A tryptophan in a loop of the target, a nitroreductase, is the landmark of this site. Around it lie a short strand bearing isoleucines and further loops that mix glycines with charged residues. The binder is an antibody Fv. All structures and outcomes described here come from computation, and none from experiment.

Target sequence: MQEEVQHLAGEDFCYLTTTGRRSGKAHTIEIWFALNDTTLYLLSGGRDRADWVKNIHQQPAVQVRLGPTTYMGRARILARGTEDELARQIVFAKYAARSTDDLTEWSRASLAVAIDLLNEVK

Starting design: VH: QVQLQQSGPRLVRPSQTLSLTCAISGDSVSRKRVPWSWIRQSPSRGLEWLGRTVNDYRWFNDYAVSVKSRITVNPDTSRNQFTLQLNSVTPEDTALYYCARETTLGDAKILAYWGQGTLVTVSS VL: QSALTQPASVSGSPGQSITISCTGTSSNVGNDFGVSWYQQHPDKAPKVLLYDDFNRPSGVSSRFSGSKSGNTASLTISGLQAEDQADYHCSSYLYDDTWVFGGGTKLTVL

In silico complex, binder last:
Amino acid sequence: MQEEVQHLAGEDFCYLTTTGRRSGKAHTIEIWFALNDTTLYLLSGGRDRADWVKNIHQQPAVQVRLGPTTYMGRARILARGTEDELARQIVFAKYAARSTDDLTEWSRASLAVAIDLLNEVK
Amino acid sequence: QVQLQQSGPRLVRPSQTLSLTCAISGDSVSRKRVPWSWIRQSPSRGLEWLGRTVNDYRWFNDYAVSVKSRITVNPDTSRNQFTLQLNSVTPEDTALYYCARETTLGDAKILAYWGQGTLVTVSS
Amino acid sequence: QSALTQPASVSGSPGQSITISCTGTSSNVGNDFGVSWYQQHPDKAPKVLLYDDFNRPSGVSSRFSGSKSGNTASLTISGLQAEDQADYHCSSYLYDDTWVFGGGTKLTVL
């Protein structure tokens, strides 16, 4: 499982499914991610205004698809500190190497979210 | 720096096929999960997204419902370009046509890069 | 037949602030992808001003700002300048992976 997740670290996107805080329905978005061990790190440019961030605040249980595989996960909105700094650093490093856009301000201003990957959904 | 350069005929007869080309520099049409789109603009309808091609382990297309029966968007990897074909045109297809690269930035979607535009007139 | 509603025109004097609205539904303006805004000068391609409701790409002046309340997004231009005279388009990305646009707003600087 951990080795299988690591092979997916190079994927350009993950697909995050959250529970709508009002509707209760599943909502899925395509989003950038970086992986450290079995924890995904995401950055929200809209910060806590983003609906997916509001959804995880209400219901932190999520699903994440990486390549062909879907995982259960638990989301954590990160406070300032070491893990927040790590999240920004590794997302920036991954996508700065792939983009001609300047990501410095976006990565500094965004809200960081961690997702602890759990078991595979099958 | 990504640049998109359009070419193609500017006059098309009704019932014929409108055909446009978008040449890409500073990027690759085959780059995984980067969509390449066509958008048109007319005074009566404004901006209207038409469709895309995207390489995601194989080539996929998505098309706007309004043109889905008549449109094809194809990559040309050997020339690093992509094309629009719109069949059975009518004067209502007269518009300024743009190619564009769709771009993902974190959780956001942007039409970040646009071609220069090609005014295509459909007239007898 | 625009999916998103914008005023056809707005006007303002140099130095003033103006706001352009973009009204849709929970499935477009109100969705998770956010609203993007494009500036288009005559005979030019659109250029992205804002994305994800509020964010400016590098090189876009801080005079341009965005907001969203429910299913209405707004673009505000402060310190209006003559070069701001252009067409402005809002856009949404939908969960079916399509794009929709507002009808566009012509800004006149008097």

Numbering runs sequentially along each chain and follows no antibody scheme. At the start, the heavy chain's CDR-H3 loop lies against that tryptophan, W32, and the neighboring target residues F13, E30 and I31. The light chain's CDR-L2 meets target G45, G46 and R49. Each candidate carries one swap and is compared with the reference, the best design so far.

Swapping L to M at position 105 of the heavy chain is computed to be unfavorable. The leucine, in CDR-H3, rests against target W32, whereas the methionine candidate cannot be placed reliably on the target. A branched, less flexible side chain may fit the indole ring better.

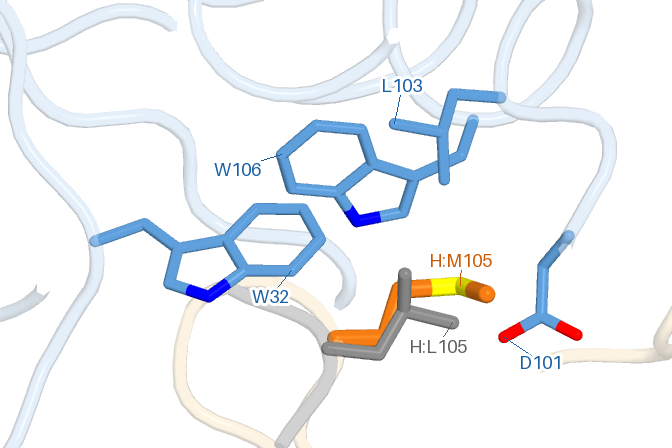
The heavy L to M swap at position 105 is shown with the old side chain gray, the new one orange, and target W32, D101, L103 and W106 blue. The close-ups each come from a single predicted structure, whose polar contacts are dashed; the text follows the consensus of the predictions, so the two can differ.

With F to I at position 54 of the light chain, the candidate scores below the reference. This CDR-L2 phenylalanine lies against target R49, and the pose becomes uncertain without it. An aromatic face can pair with arginine's flat, charged group in a way that isoleucine cannot.

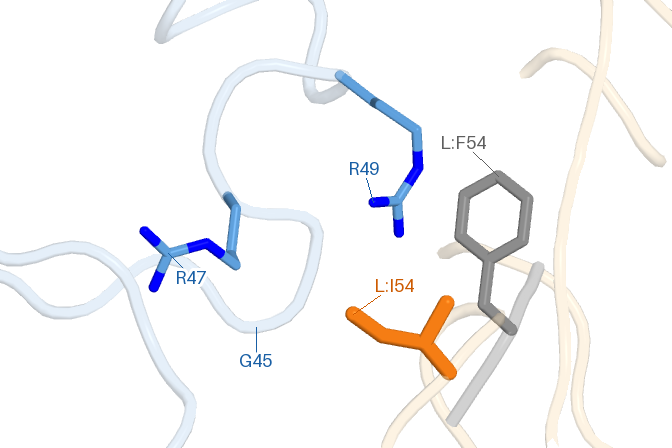
The light F to I swap at position 54 appears with target G45, R47 and R49.

A candidate with D to F at position 107 of the heavy chain is predicted to bind worse. The CDR-H3 aspartate touches target I31 and hydrogen bonds to target W52. Phenylalanine yields no dependable pose, so crowding by its large ring is only a possibility.

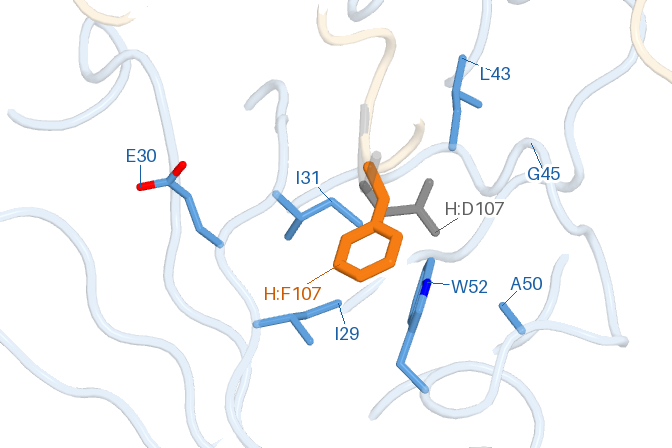
Target I29, I31, L43 and W52 are drawn around the heavy D to F swap at position 107.

In the light chain, S to D at position 58 is computed to be unfavorable. This CDR-L2 serine has no lasting contact with the target, and the candidate's placement is uncertain. The contacts do not explain the result.

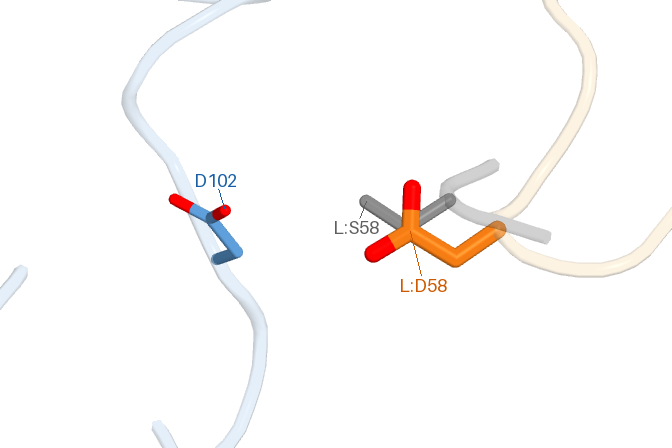
The light S to D swap at position 58 is shown with target D102.

Swapping D to V at position 107 of the heavy chain scores far above the reference, and this candidate takes its place. Valine gives up the hydrogen bond to target W52 but stays against target I31. A compact nonpolar group probably suits this greasy patch, avoiding both the cost of burying aspartate's charge and the bulk of phenylalanine.

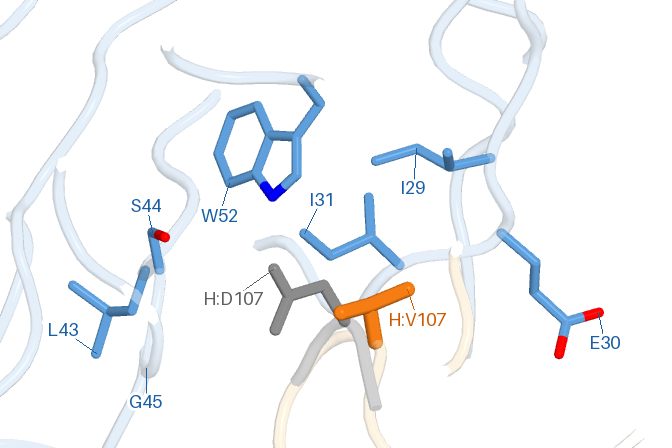
The heavy D to V swap at position 107 appears among target I29, I31, L43 and W52.

With that valine carried forward, G to D at position 106 of the heavy chain is predicted to bind far worse. The glycine forms a main-chain hydrogen bond with the backbone of target W32, while the candidate has no settled pose. So close an approach probably leaves little room for a side chain, especially a charged one.

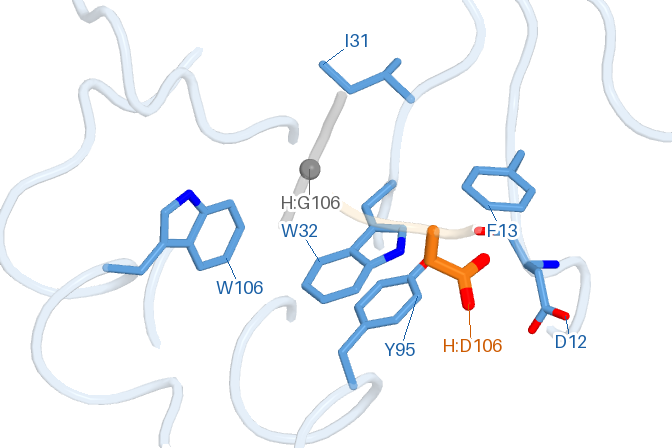
The heavy G to D swap at position 106 is laid onto the earlier design's pose, beside target F13, I31, W32 and W106.

Changing R to Q at position 101 of the heavy chain is computed to be strongly unfavorable. In the reference, this CDR-H3 arginine hydrogen bonds to target T100 and forms a salt bridge with target D101. The shorter, neutral glutamine gives no reliable pose, suggesting that the charge pair helps anchor the loop.

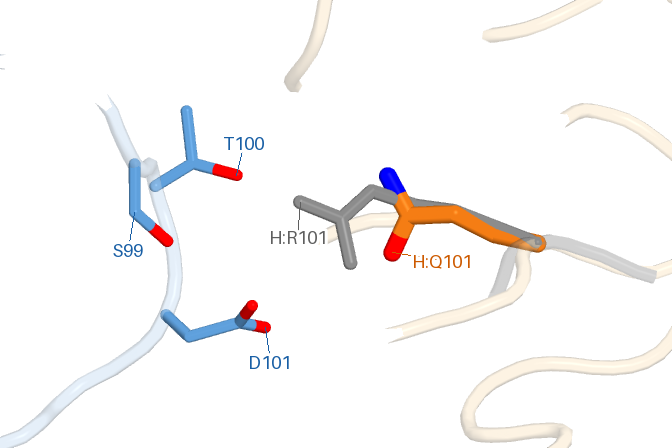
The heavy R to Q swap at position 101 is overlaid on the earlier design's pose, with target S99, T100 and D101.

The candidate with T to V at position 103 of the heavy chain scores far below the reference. The CDR-H3 threonine touches target D101 and hydrogen bonds to it, whereas valine leaves the placement in doubt. Because these side chains are nearly the same shape, the missing hydroxyl is the likely cause.

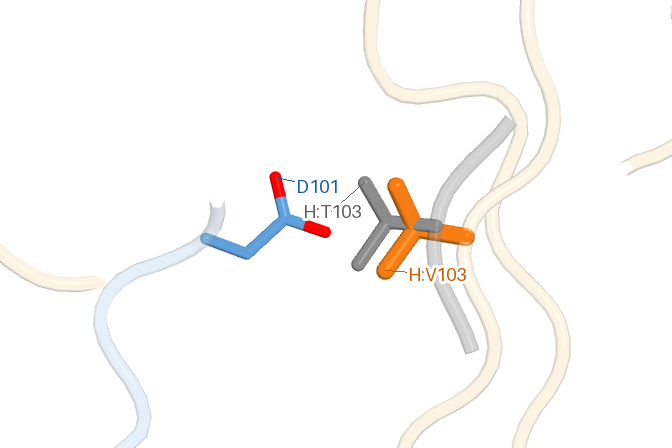
Target D101 is drawn beside the heavy T to V swap at position 103.

On the current reference, F to I at position 54 of the light chain is predicted to bind much worse. Both side chains lie against target R49. Contact alone therefore seems insufficient, and the ring itself appears to matter.

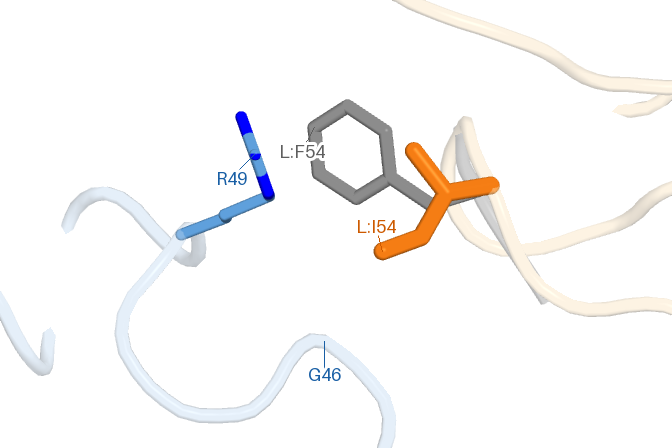
The light F to I swap at position 54 is shown with target G46 and R49.

Swapping R to S at position 31 of the heavy chain is computed to be highly unfavorable. This CDR-H1 arginine only grazes target R98, S99 and T100, and serine makes no consistent contact. Reach or charge may contribute, but such faint contacts hardly explain so large a drop.

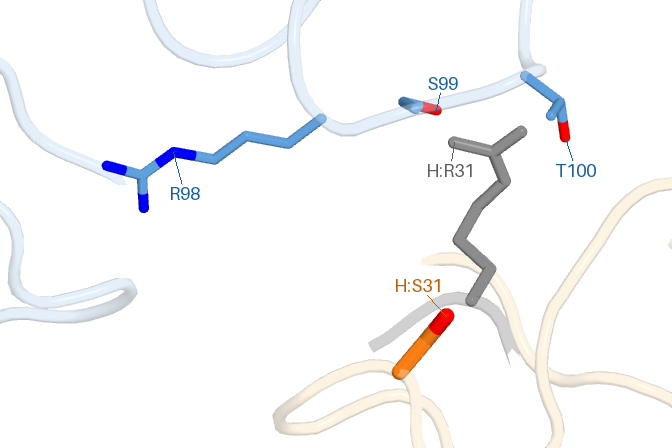
The heavy R to S swap at position 31 appears with target R98, S99 and T100.

With F to E at position 54 of the light chain, the candidate scores far below the reference. Glutamate keeps the contact with target R49 and even adds a salt bridge. That pairing apparently cannot replace the aromatic surface, perhaps because charged groups must shed water to meet.

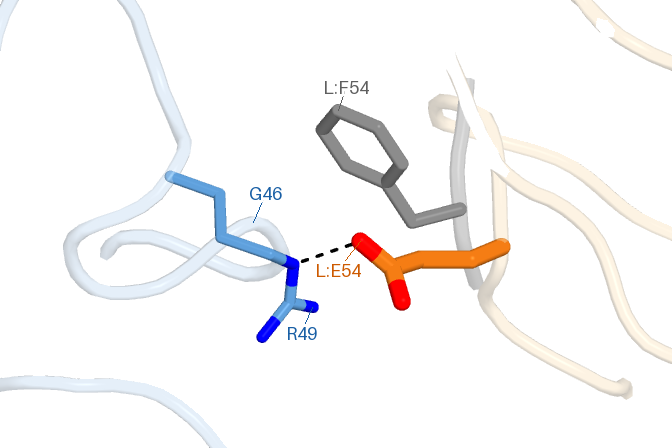
Target G46 and R49 accompany the light F to E swap at position 54.

A candidate carrying L to H at position 105 of the heavy chain is predicted to bind far worse. Leucine here touches both target W32 and W106. Histidine keeps W106 but trades W32 for target L103, while light Y51 gains contact with target W106. The new contacts seem a poor substitute for leucine's nonpolar fit against W32.

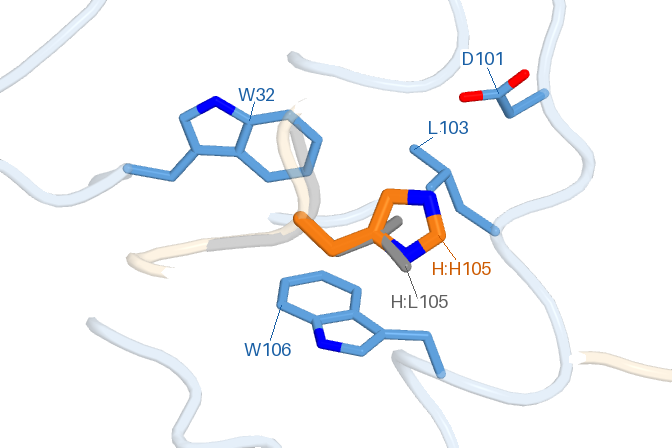
The heavy L to H swap at position 105 is shown among target W32, D101, L103 and W106.

In the light chain, N to V at position 55 is computed to be favorable and joins the reference. The CDR-L2 asparagine touches target G45 and hydrogen bonds to its backbone. Valine keeps the contact without the bond, and light Y51 comes against target W106. Better nonpolar packing, locally or through that tyrosine, may outweigh the lost bond.

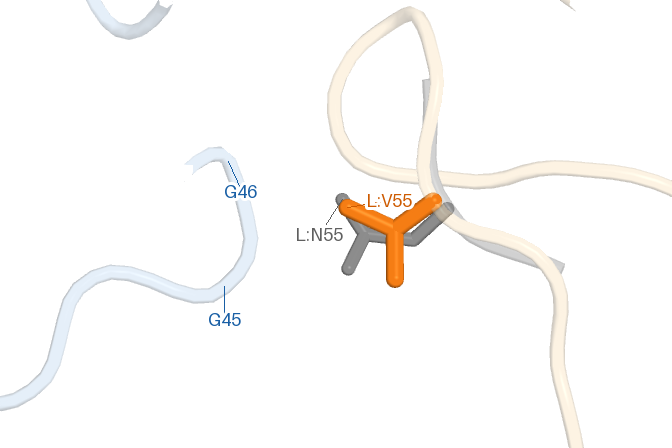
The light N to V swap at position 55 appears with target G45 and G46.

Swapping D to K at position 97 of the light chain scores above the reference and is also carried forward. Neither residue at this CDR-L3 position touches the target consistently. Reversing the charge could act at a distance, but the contacts offer no explanation.

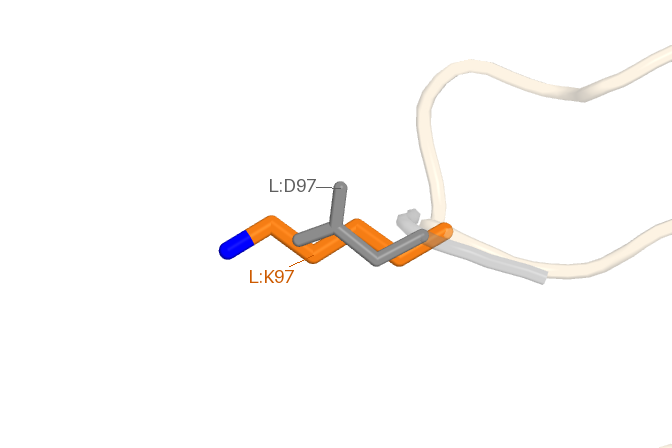
The light D to K swap at position 97 is shown with no target residue near enough to draw.

The candidate with D to T at position 27 of the heavy chain is predicted to bind worse. The CDR-H1 aspartate rests against target T100 and hydrogen bonds to it, whereas threonine merely brushes it. The carboxylate is probably the better-placed acceptor.

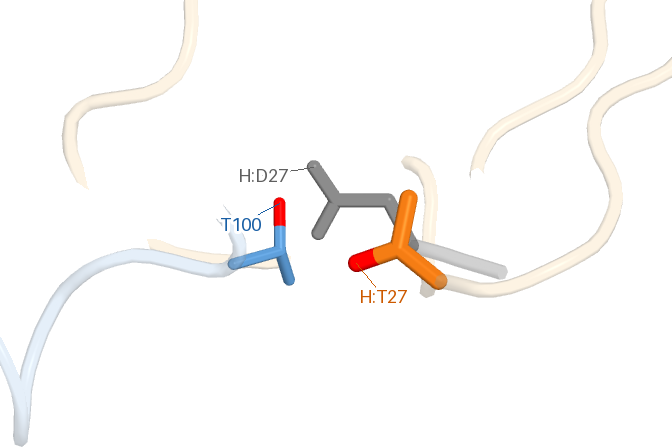
Target T100 is drawn beside the heavy D to T swap at position 27.

With valine now next door, F to I at position 54 of the light chain scores below the reference. Isoleucine again preserves contact with target R49. Its loss in every background tried strengthens the inference that this arginine prefers an aromatic partner.

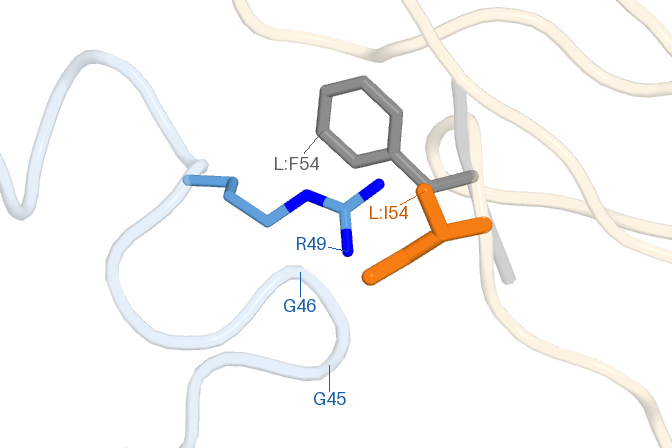
The light F to I swap at position 54 appears with target G45, G46 and R49.

Changing R to H at position 101 of the heavy chain is computed to be unfavorable. The salt bridge to target D101 disappears, leaving histidine just skimming target T100, and heavy R31 loses its hydrogen bond to the backbone of target R98. Like glutamine, histidine probably lacks the necessary reach and steady positive charge.

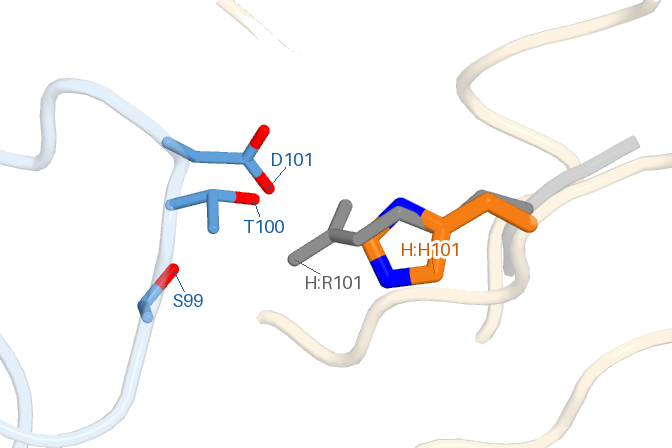
The heavy R to H swap at position 101 is shown with target S99, T100 and D101.

The best design overall combines heavy D to V at position 107, light N to V at position 55 and light D to K at position 97. It is predicted to bind far better than the start, and its interface is modelled with confidence.

Final design: VH: QVQLQQSGPRLVRPSQTLSLTCAISGDSVSRKRVPWSWIRQSPSRGLEWLGRTVNDYRWFNDYAVSVKSRITVNPDTSRNQFTLQLNSVTPEDTALYYCARETTLGVAKILAYWGQGTLVTVSS VL: QSALTQPASVSGSPGQSITISCTGTSSNVGNDFGVSWYQQHPDKAPKVLLYDDFVRPSGVSSRFSGSKSGNTASLTISGLQAEDQADYHCSSYLYDKTWVFGGGTKLTVL

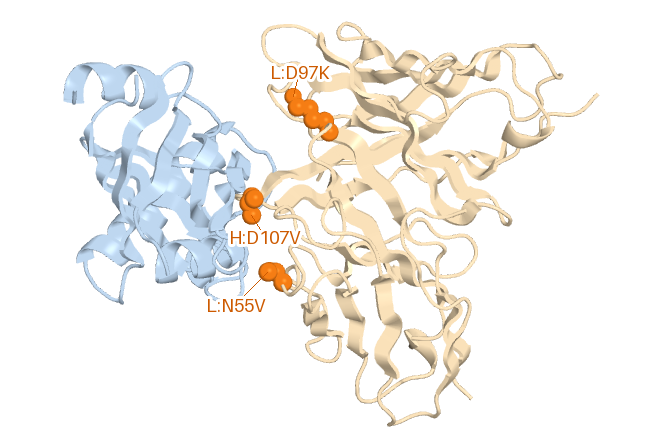
The whole final complex is shown with the target pale blue, the binder pale orange and the side chains that differ from the start as orange spheres.

Against this target, the predictions favor a compact, largely nonpolar CDR-H3 tip. Heavy T104 covers target F13 and W32, heavy L105 meets target W32 and W106, heavy G106 pairs with the W32 backbone, and heavy V107 fits against target I29 and I31. On the light chain, they favor aromatic F54 against target R49 and a small hydrophobic residue at position 55 against target G45. Lysine at light position 97 is preferred to aspartate for reasons that remain unclear.

Around this core, the predictions favor specific polar partners: heavy R101 and T103 for target D101, heavy D27 for target T100, and heavy R31 for the backbone of target R98. Salt bridges from heavy R33 to target D12 and from heavy K109 to target E30 are also modelled, though no swap tests them. The predictions argue against aspartate at heavy position 106, aspartate or a large ring at heavy 107, methionine or histidine at heavy 105, shortening the arginines at heavy 31 and 101, and giving up the ring at light 54, even for a salt bridge.